# Editing a minibinder against a bacterial HEPN domain-containing protein

Target, a bacterial HEPN domain-containing protein: MRRETQQLLDKAQRAVVAAETLLDHGDADFAAGRAYYAMFYVAEALLHEKDLRSRKHSGVIALFGETFAKTGAMDAKFHRWLLDAFDKRILADYGVEAVLTREDSAQMIAQAREFLDTVRRLLERKA

Starting minibinder: MKSDIDWAKEYREQLKRIIANFEKVIKYYDEKGRKSVPSEFLDQYELLRYLLARAEEEIEEEEEQ

Co-folded model of the target and the binder:
Amino acid sequence: MRRETQQLLDKAQRAVVAAETLLDHGDADFAAGRAYYAMFYVAEALLHEKDLRSRKHSGVIALFGETFAKTGAMDAKFHRWLLDAFDKRILADYGVEAVLTREDSAQMIAQAREFLDTVRRLLERKA
Amino acid sequence: MKSDIDWAKEYREQLKRIIANFEKVIKYYDEKGRKSVPSEFLDQYELLRYLLARAEEEIEEEEEQ
Repeated sequence: MRRETQQLLDKAQRAVVAAETLLDHGDADFAAGRAYYAMFYVAEALLHEKDLRSRKHSGVIALFGETFAKTGAMDAKFHRWLLDAFDKRILADYGVEAVLTREDSAQMIAQAREFLDTVRRLLERKA
Repeated sequence: MKSDIDWAKEYREQLKRIIANFEKVIKYYDEKGRKSVPSEFLDQYELLRYLLARAEEEIEEEEEQ
């Protein structure tokens, strides 16, 4: 596993912990934002192992989908979860509408944790 | 097989929802009195529309077999 990949996975872990802390304090929207970034960092970590990158969040998500989900290299649910998380954070980030429920944010955190744990196991086995 | 076409159709539907939400943000900023959304937001919006068009093209090609 490359150093930059490990750094991205470490960021993802810290983002999951931050999301859990924020949710415990009742900050569901902020918790969801951290959960999204956790999934985003995991996707970047996988892409980095293949020398793929994009400057745009939507570009990272698209590359992950084509490289890992469409091919069956990863369960397609992870791409669906990442894209859904990206969607949910847009309305909150730009102040248009919709406070996410505690339940929505808890689900996103659980999804982020599963995605992170799955990728860690995958990349550590290759070591 | 249906796994590739099913993935593309699901992706298309997610992209449609996301694009609709981007358009809500654009409308909100327009109604708020002329402030432009940040340029990076518009860059992502353009890429999302491109991805949708590509997903629709892929679905059409699969259905034309």

All structures and outcomes here came from computational predictions, with no measured affinities behind them.

## Round 1: K24R and Y29S

K24R and Y29S, in the binder's first helix, were predicted to be harmless. Arginine kept lysine's salt bridge to target E97 and also touched V96. Binder positions 29 and 38 both lost contact with target Y94, at no evident net cost. The starting design remained the running best.

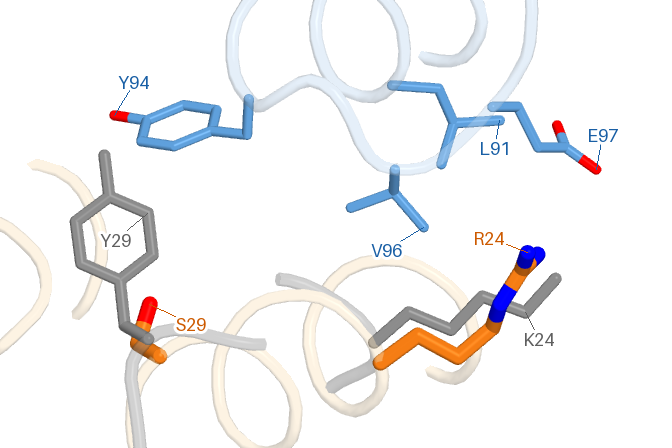
K24R and Y29S near target Y94, V96 and E97, with old side chains gray, new ones orange and target residues blue. Each close-up shows one of several predicted models, with close polar atoms joined by dashes; the text goes by what most predictions agree on, which may be fewer bonds.

## Round 2: N21I and Y28R

With N21I and Y28R, the design was predicted to bind worse and could not be placed reliably. Binder N21 had hydrogen-bonded to target D87, which isoleucine's side chain cannot do, while Y28 had rested against target V96. Either change could have been responsible.

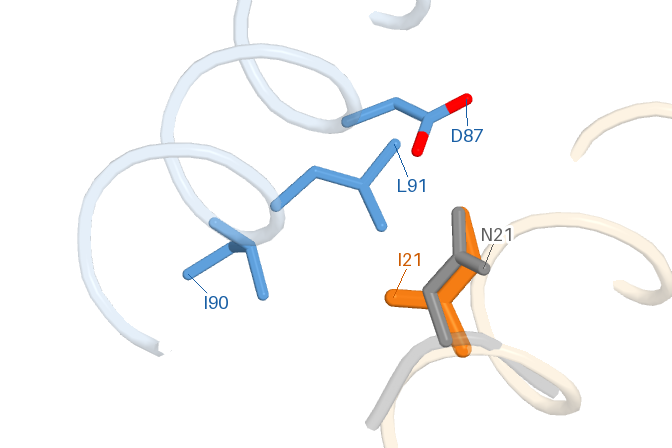
N21I beside target D87, I90 and L91.

## Round 3: Y11N and K24E

Y11N plus K24E was predicted to be very damaging. No dependable pose emerged, but the earlier contacts suggested two causes. Asparagine removed the ring lying against target H79 and L83, and glutamate put a negative charge opposite target E97.

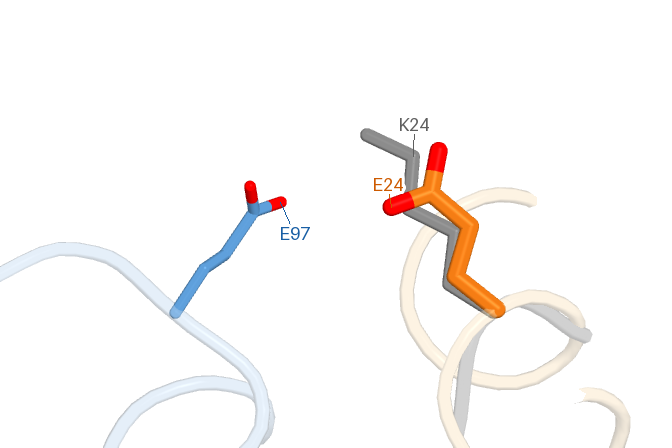
K24E and target E97, with the variant overlaid on the earlier pose.

## Round 4: K24R and A53T

The pairing of K24R and A53T was predicted to be tolerated. Arginine again preserved the salt bridge to target E97, and neither residue at binder position 53 made steady target contact. Neither edit was kept.

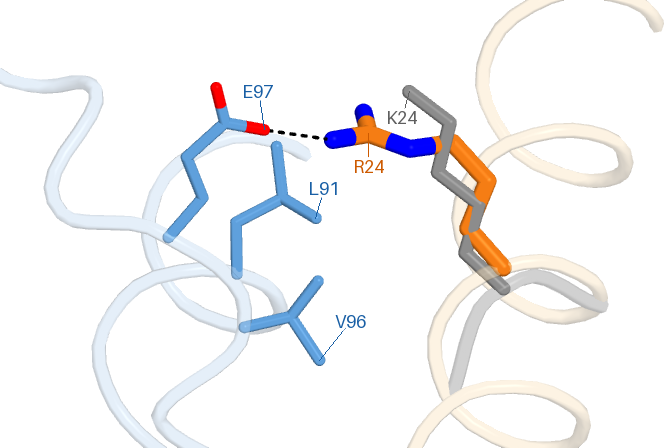
K24R near target L91, V96 and E97.

## Round 5: K24F and Q44R

K24F with Q44R was predicted to bind far worse, leaving the pose uncertain. Phenylalanine could not replace the salt bridge to target E97. In the binder's second helix, Q44 had touched target F86, and a longer, positive arginine may have been unwelcome near target K56.

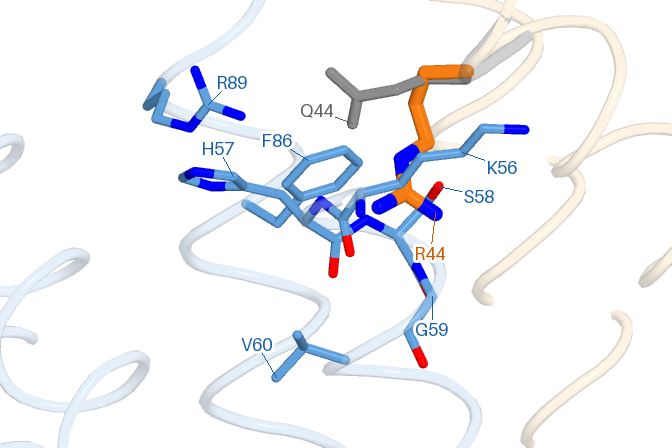
Q44R overlaid on the earlier pose, near target K56, H57, S58 and F86.

## Round 6: I18L and L51S

I18L and L51S were predicted to be neutral together and were not kept. Leucine retained isoleucine's contacts with target L83 and D87 and added F86, while the small serine only grazed target A62. A gain may have offset a loss.

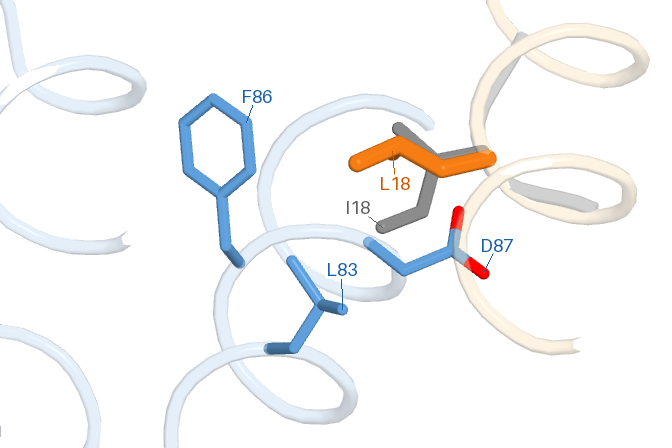
I18L against target L83, F86 and D87.

## Round 7: Y11H and Q14D

Combining Y11H with Q14D was predicted to be harmful, with no trustworthy pose. Histidine offered less surface than tyrosine to target H79 and L83. Aspartate, shorter and charged, was probably a poor substitute for a glutamine that had touched target L83 and hydrogen-bonded to the backbone of R80.

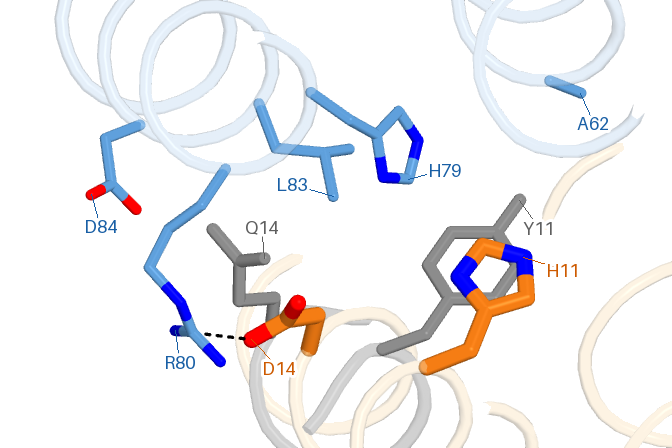
Y11H and Q14D near target H79, R80, L83 and D84.

## Round 8: N21E and R54K

The variant carrying N21E and R54K was predicted to bind worse, and its placement was unclear. Glutamate replaced the hydrogen-bond donor to target D87 with a like charge. That seemed the likelier problem, since lysine could in principle keep binder R54's salt bridge to target E66.

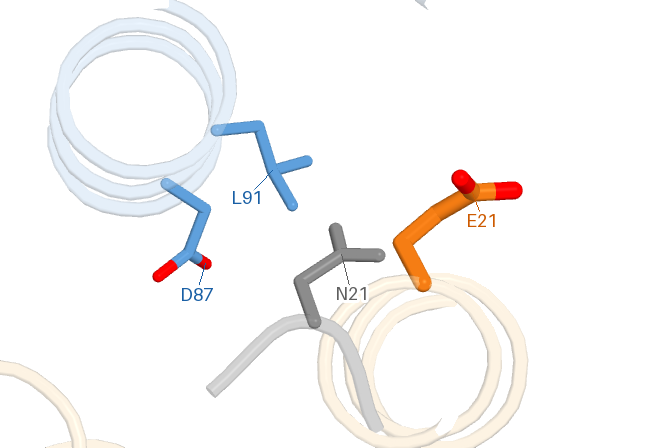
N21E beside target D87 and L91.

## Round 9: S36P and L47H

S36P and L47H were predicted to be highly advantageous, and their design became the running best. Binder L47 had simply leaned on target S58, whereas histidine also hydrogen-bonded to it and reached K56. Position 36 made no steady target contact either way, though proline may have stiffened the binder's loop. The edits' separate contributions were unknown.

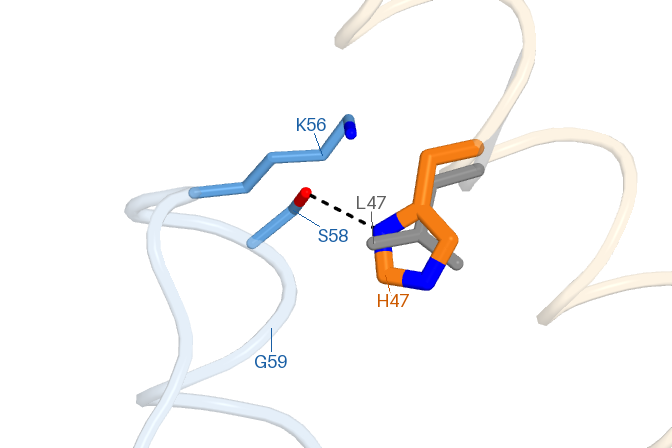
L47H next to target K56, S58 and G59.

## Round 10: W7F and Y29F

For W7F and Y29F, predicted binding was essentially unchanged, and neither was kept. Phenylalanine at position 7 covered target G65, A69, K70 and H79 as tryptophan had, and added A76. Binder F29 still met target Y94, suggesting that tyrosine's hydroxyl was dispensable.

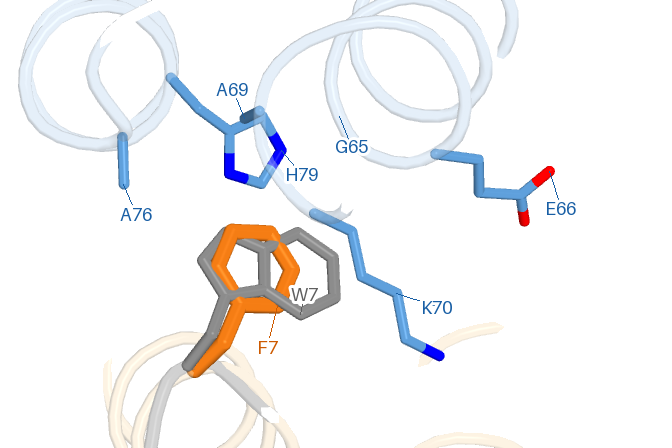
W7F among target G65, A69, K70, A76 and H79.

## Round 11: K2R and E10D

K2R alongside E10D was predicted to be harmless, leaving the running best in place. Binder position 2 had no steady partner with either residue. The shorter aspartate lost the salt bridge to target R80, so that bridge apparently mattered little.

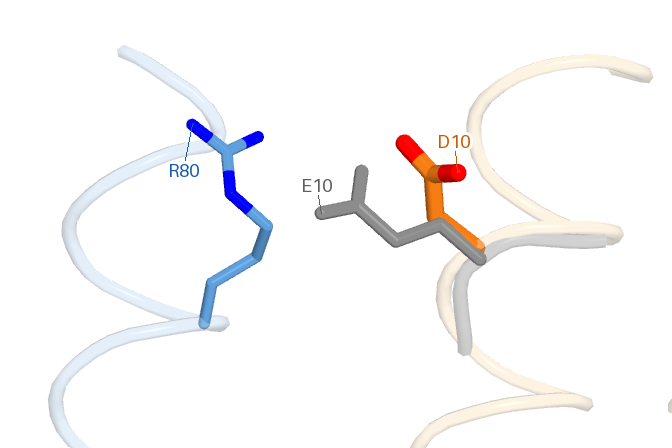
E10D opposite target R80.

## Round 12: F22L and L48Q

After F22L and L48Q, the design was predicted to bind far worse. Both positions lost contact with target F86, keeping only I90 and S58 respectively, and binder Q44 lost its hydrogen bond to the S58 backbone. New salt bridges from binder R17 to target D84 and D87 did not compensate, suggesting that hydrophobic cover over F86 mattered more.

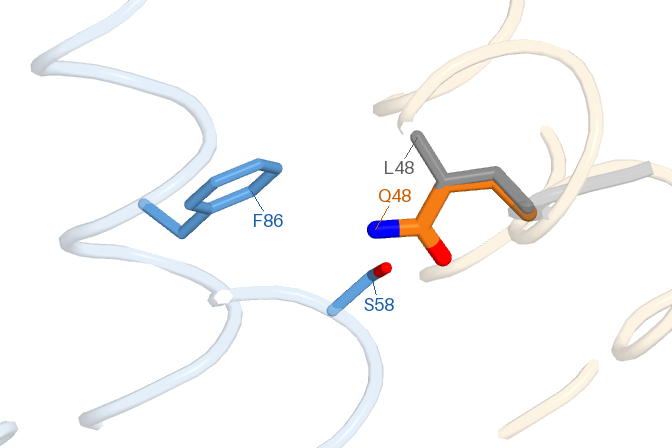
L48Q near target S58 and F86.

## Round 13: W7E and F41L

W7E and F41L were predicted to be severely harmful. Glutamate formed a salt bridge to target R80 but abandoned tryptophan's whole patch, and binder K2 ended up near that same positive residue. In the second helix, leucine kept target Y94 but lost I90. The missing aromatic surface was a plausible cause.

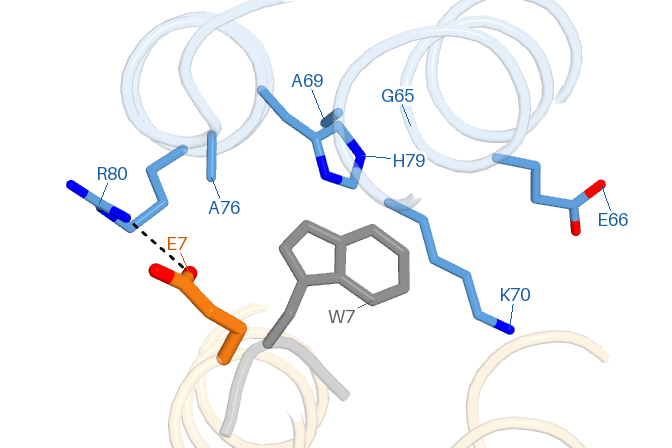
W7E with target G65, A69, K70, H79 and R80.

## Round 14: I18Y and D43Y

Introducing I18Y and D43Y was predicted to be very damaging, and no convincing complex was found. Binder I18 had nestled against target L83, F86 and D87, where tyrosine may have been too bulky. D43 had only brushed target K56, but its replacement could also have contributed.

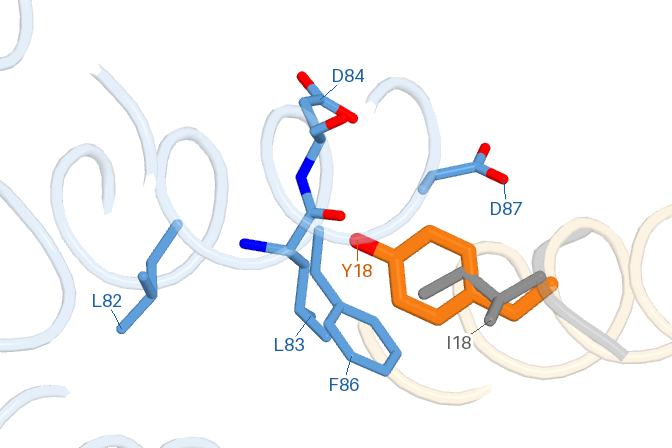
I18Y overlaid on the earlier pose, beside target L83, F86 and D87.

## Round 15: W7T and P38L

The W7T and P38L variant was predicted to bind much worse. Threonine held none of tryptophan's contacts, and the edited loop position let go of target Y94, despite a new hydrogen bond from binder Y29 to that residue's backbone. Together with rounds 10 and 13, this suggested that position 7 needed a ring.

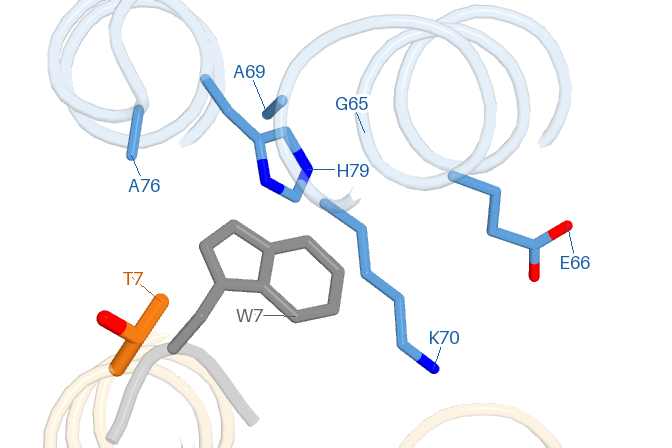
W7T facing target G65, A69, K70 and H79.

## Round 16: Y11W and I18V

Y11W with I18V was predicted to be helpful, and both were carried forward. The larger tryptophan kept target H79 and L83 and extended to A62, while valine preserved all of isoleucine's partners. Binder Q14 lost its hold on target R80. The broader ring may have explained the gain, though it was never tested alone.

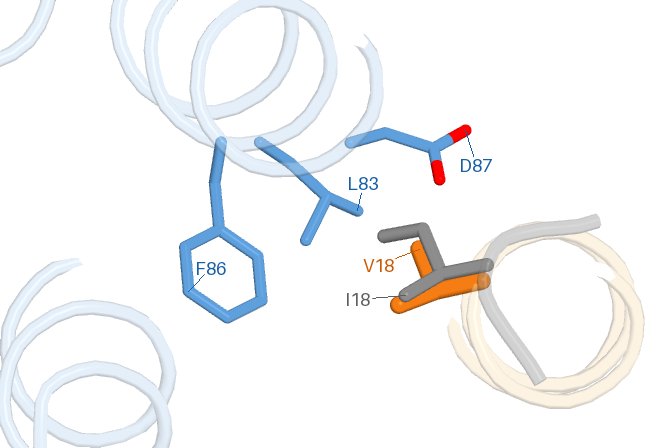
I18V against target L83, F86 and D87.

## Round 17: V37L and Q44E

With V37L and Q44E, the design was predicted to bind better and became the running best. Leucine reached from the binder's loop to target Y94, which valine had not steadily touched. Glutamate kept glutamine's hydrogen bonds to target S58, added one to the H57 backbone and contacted K56. A negative charge generally suits the exposed backbone NH groups at the start of a helix like this one, but either edit could have helped.

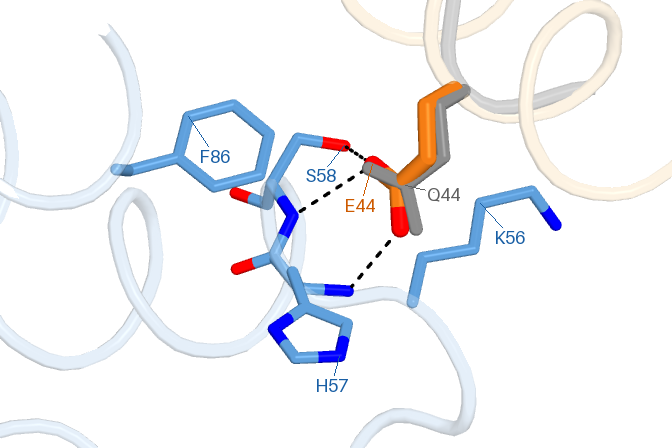
Q44E beside target K56, H57 and S58.

## Round 18: H47N and E60A

H47N and E60A were predicted to be tolerated but were not adopted. Asparagine kept the hydrogen bond to target S58 and the K56 contact, suggesting that a polar group mattered more here than a ring. Binder position 60 had no steady target contact before or after.

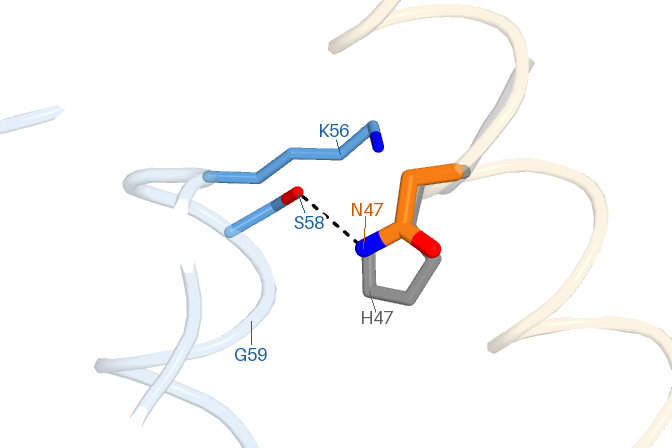
H47N next to target K56, S58 and G59.

## Round 19: Y28K and E44D

Y28K plus E44D was predicted to make no real difference, so the running best stood. Lysine traded tyrosine's contact with target V96 for a hydrogen bond to the G95 backbone. Aspartate no longer touched target K56 but kept the hydrogen bonds to H57 and S58.

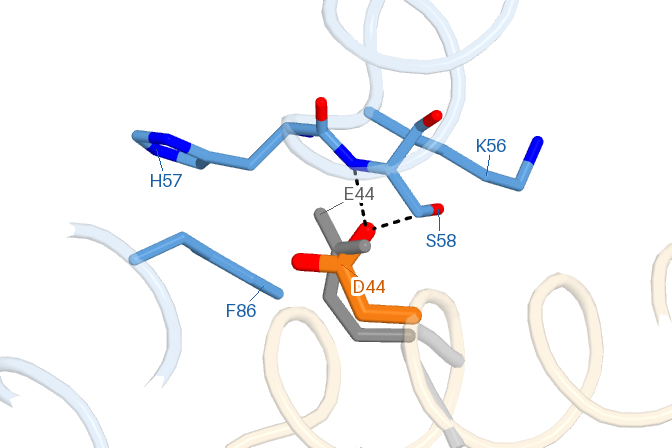
E44D near target K56, H57 and S58.

## What the predictions favored

The best design came from round 17. It carried Y11W, I18V, S36P, V37L, Q44E and L47H and was predicted to bind far better than the start, with a confidently modelled interface.

Final design: MKSDIDWAKEWREQLKRVIANFEKVIKYYDEKGRKPLPSEFLDEYEHLRYLLARAEEEIEEEEEQ

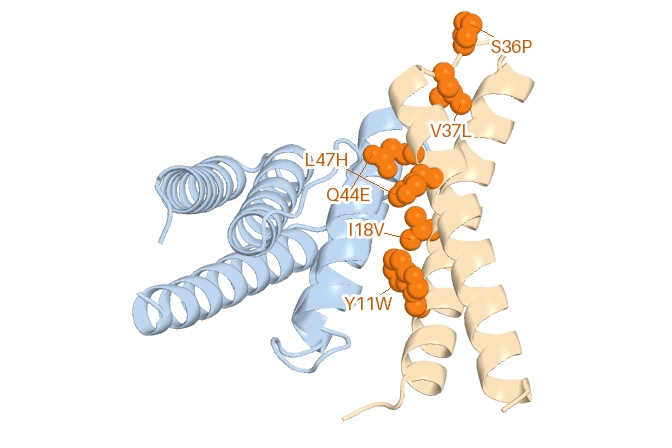
The final complex, with the target pale blue, the binder pale orange and side chains differing from the start as orange spheres.

Because edits came in pairs, the preferences at single positions were inferences. The predictions favored large aromatics at binder positions 7 and 11, covering the target from A62 to K70 and around H79. Target L83, F86 and I90 were best met by an aliphatic residue at 18 and phenylalanine at 22, with leucine retained at 48. Binder L37, P38 and F41 supplied hydrophobic contact with target Y94.

The favored polar residues were asparagine at 21 for target D87, lysine or arginine at 24 near target E97, an acid at 44 for target H57 and S58, and histidine or asparagine at 47 for target S58. The predictions argued against shrinking the rings at 7 and 11 to smaller polar residues, crowding position 18, uncovering target F86, and placing like charges opposite target D87, E97 or K56.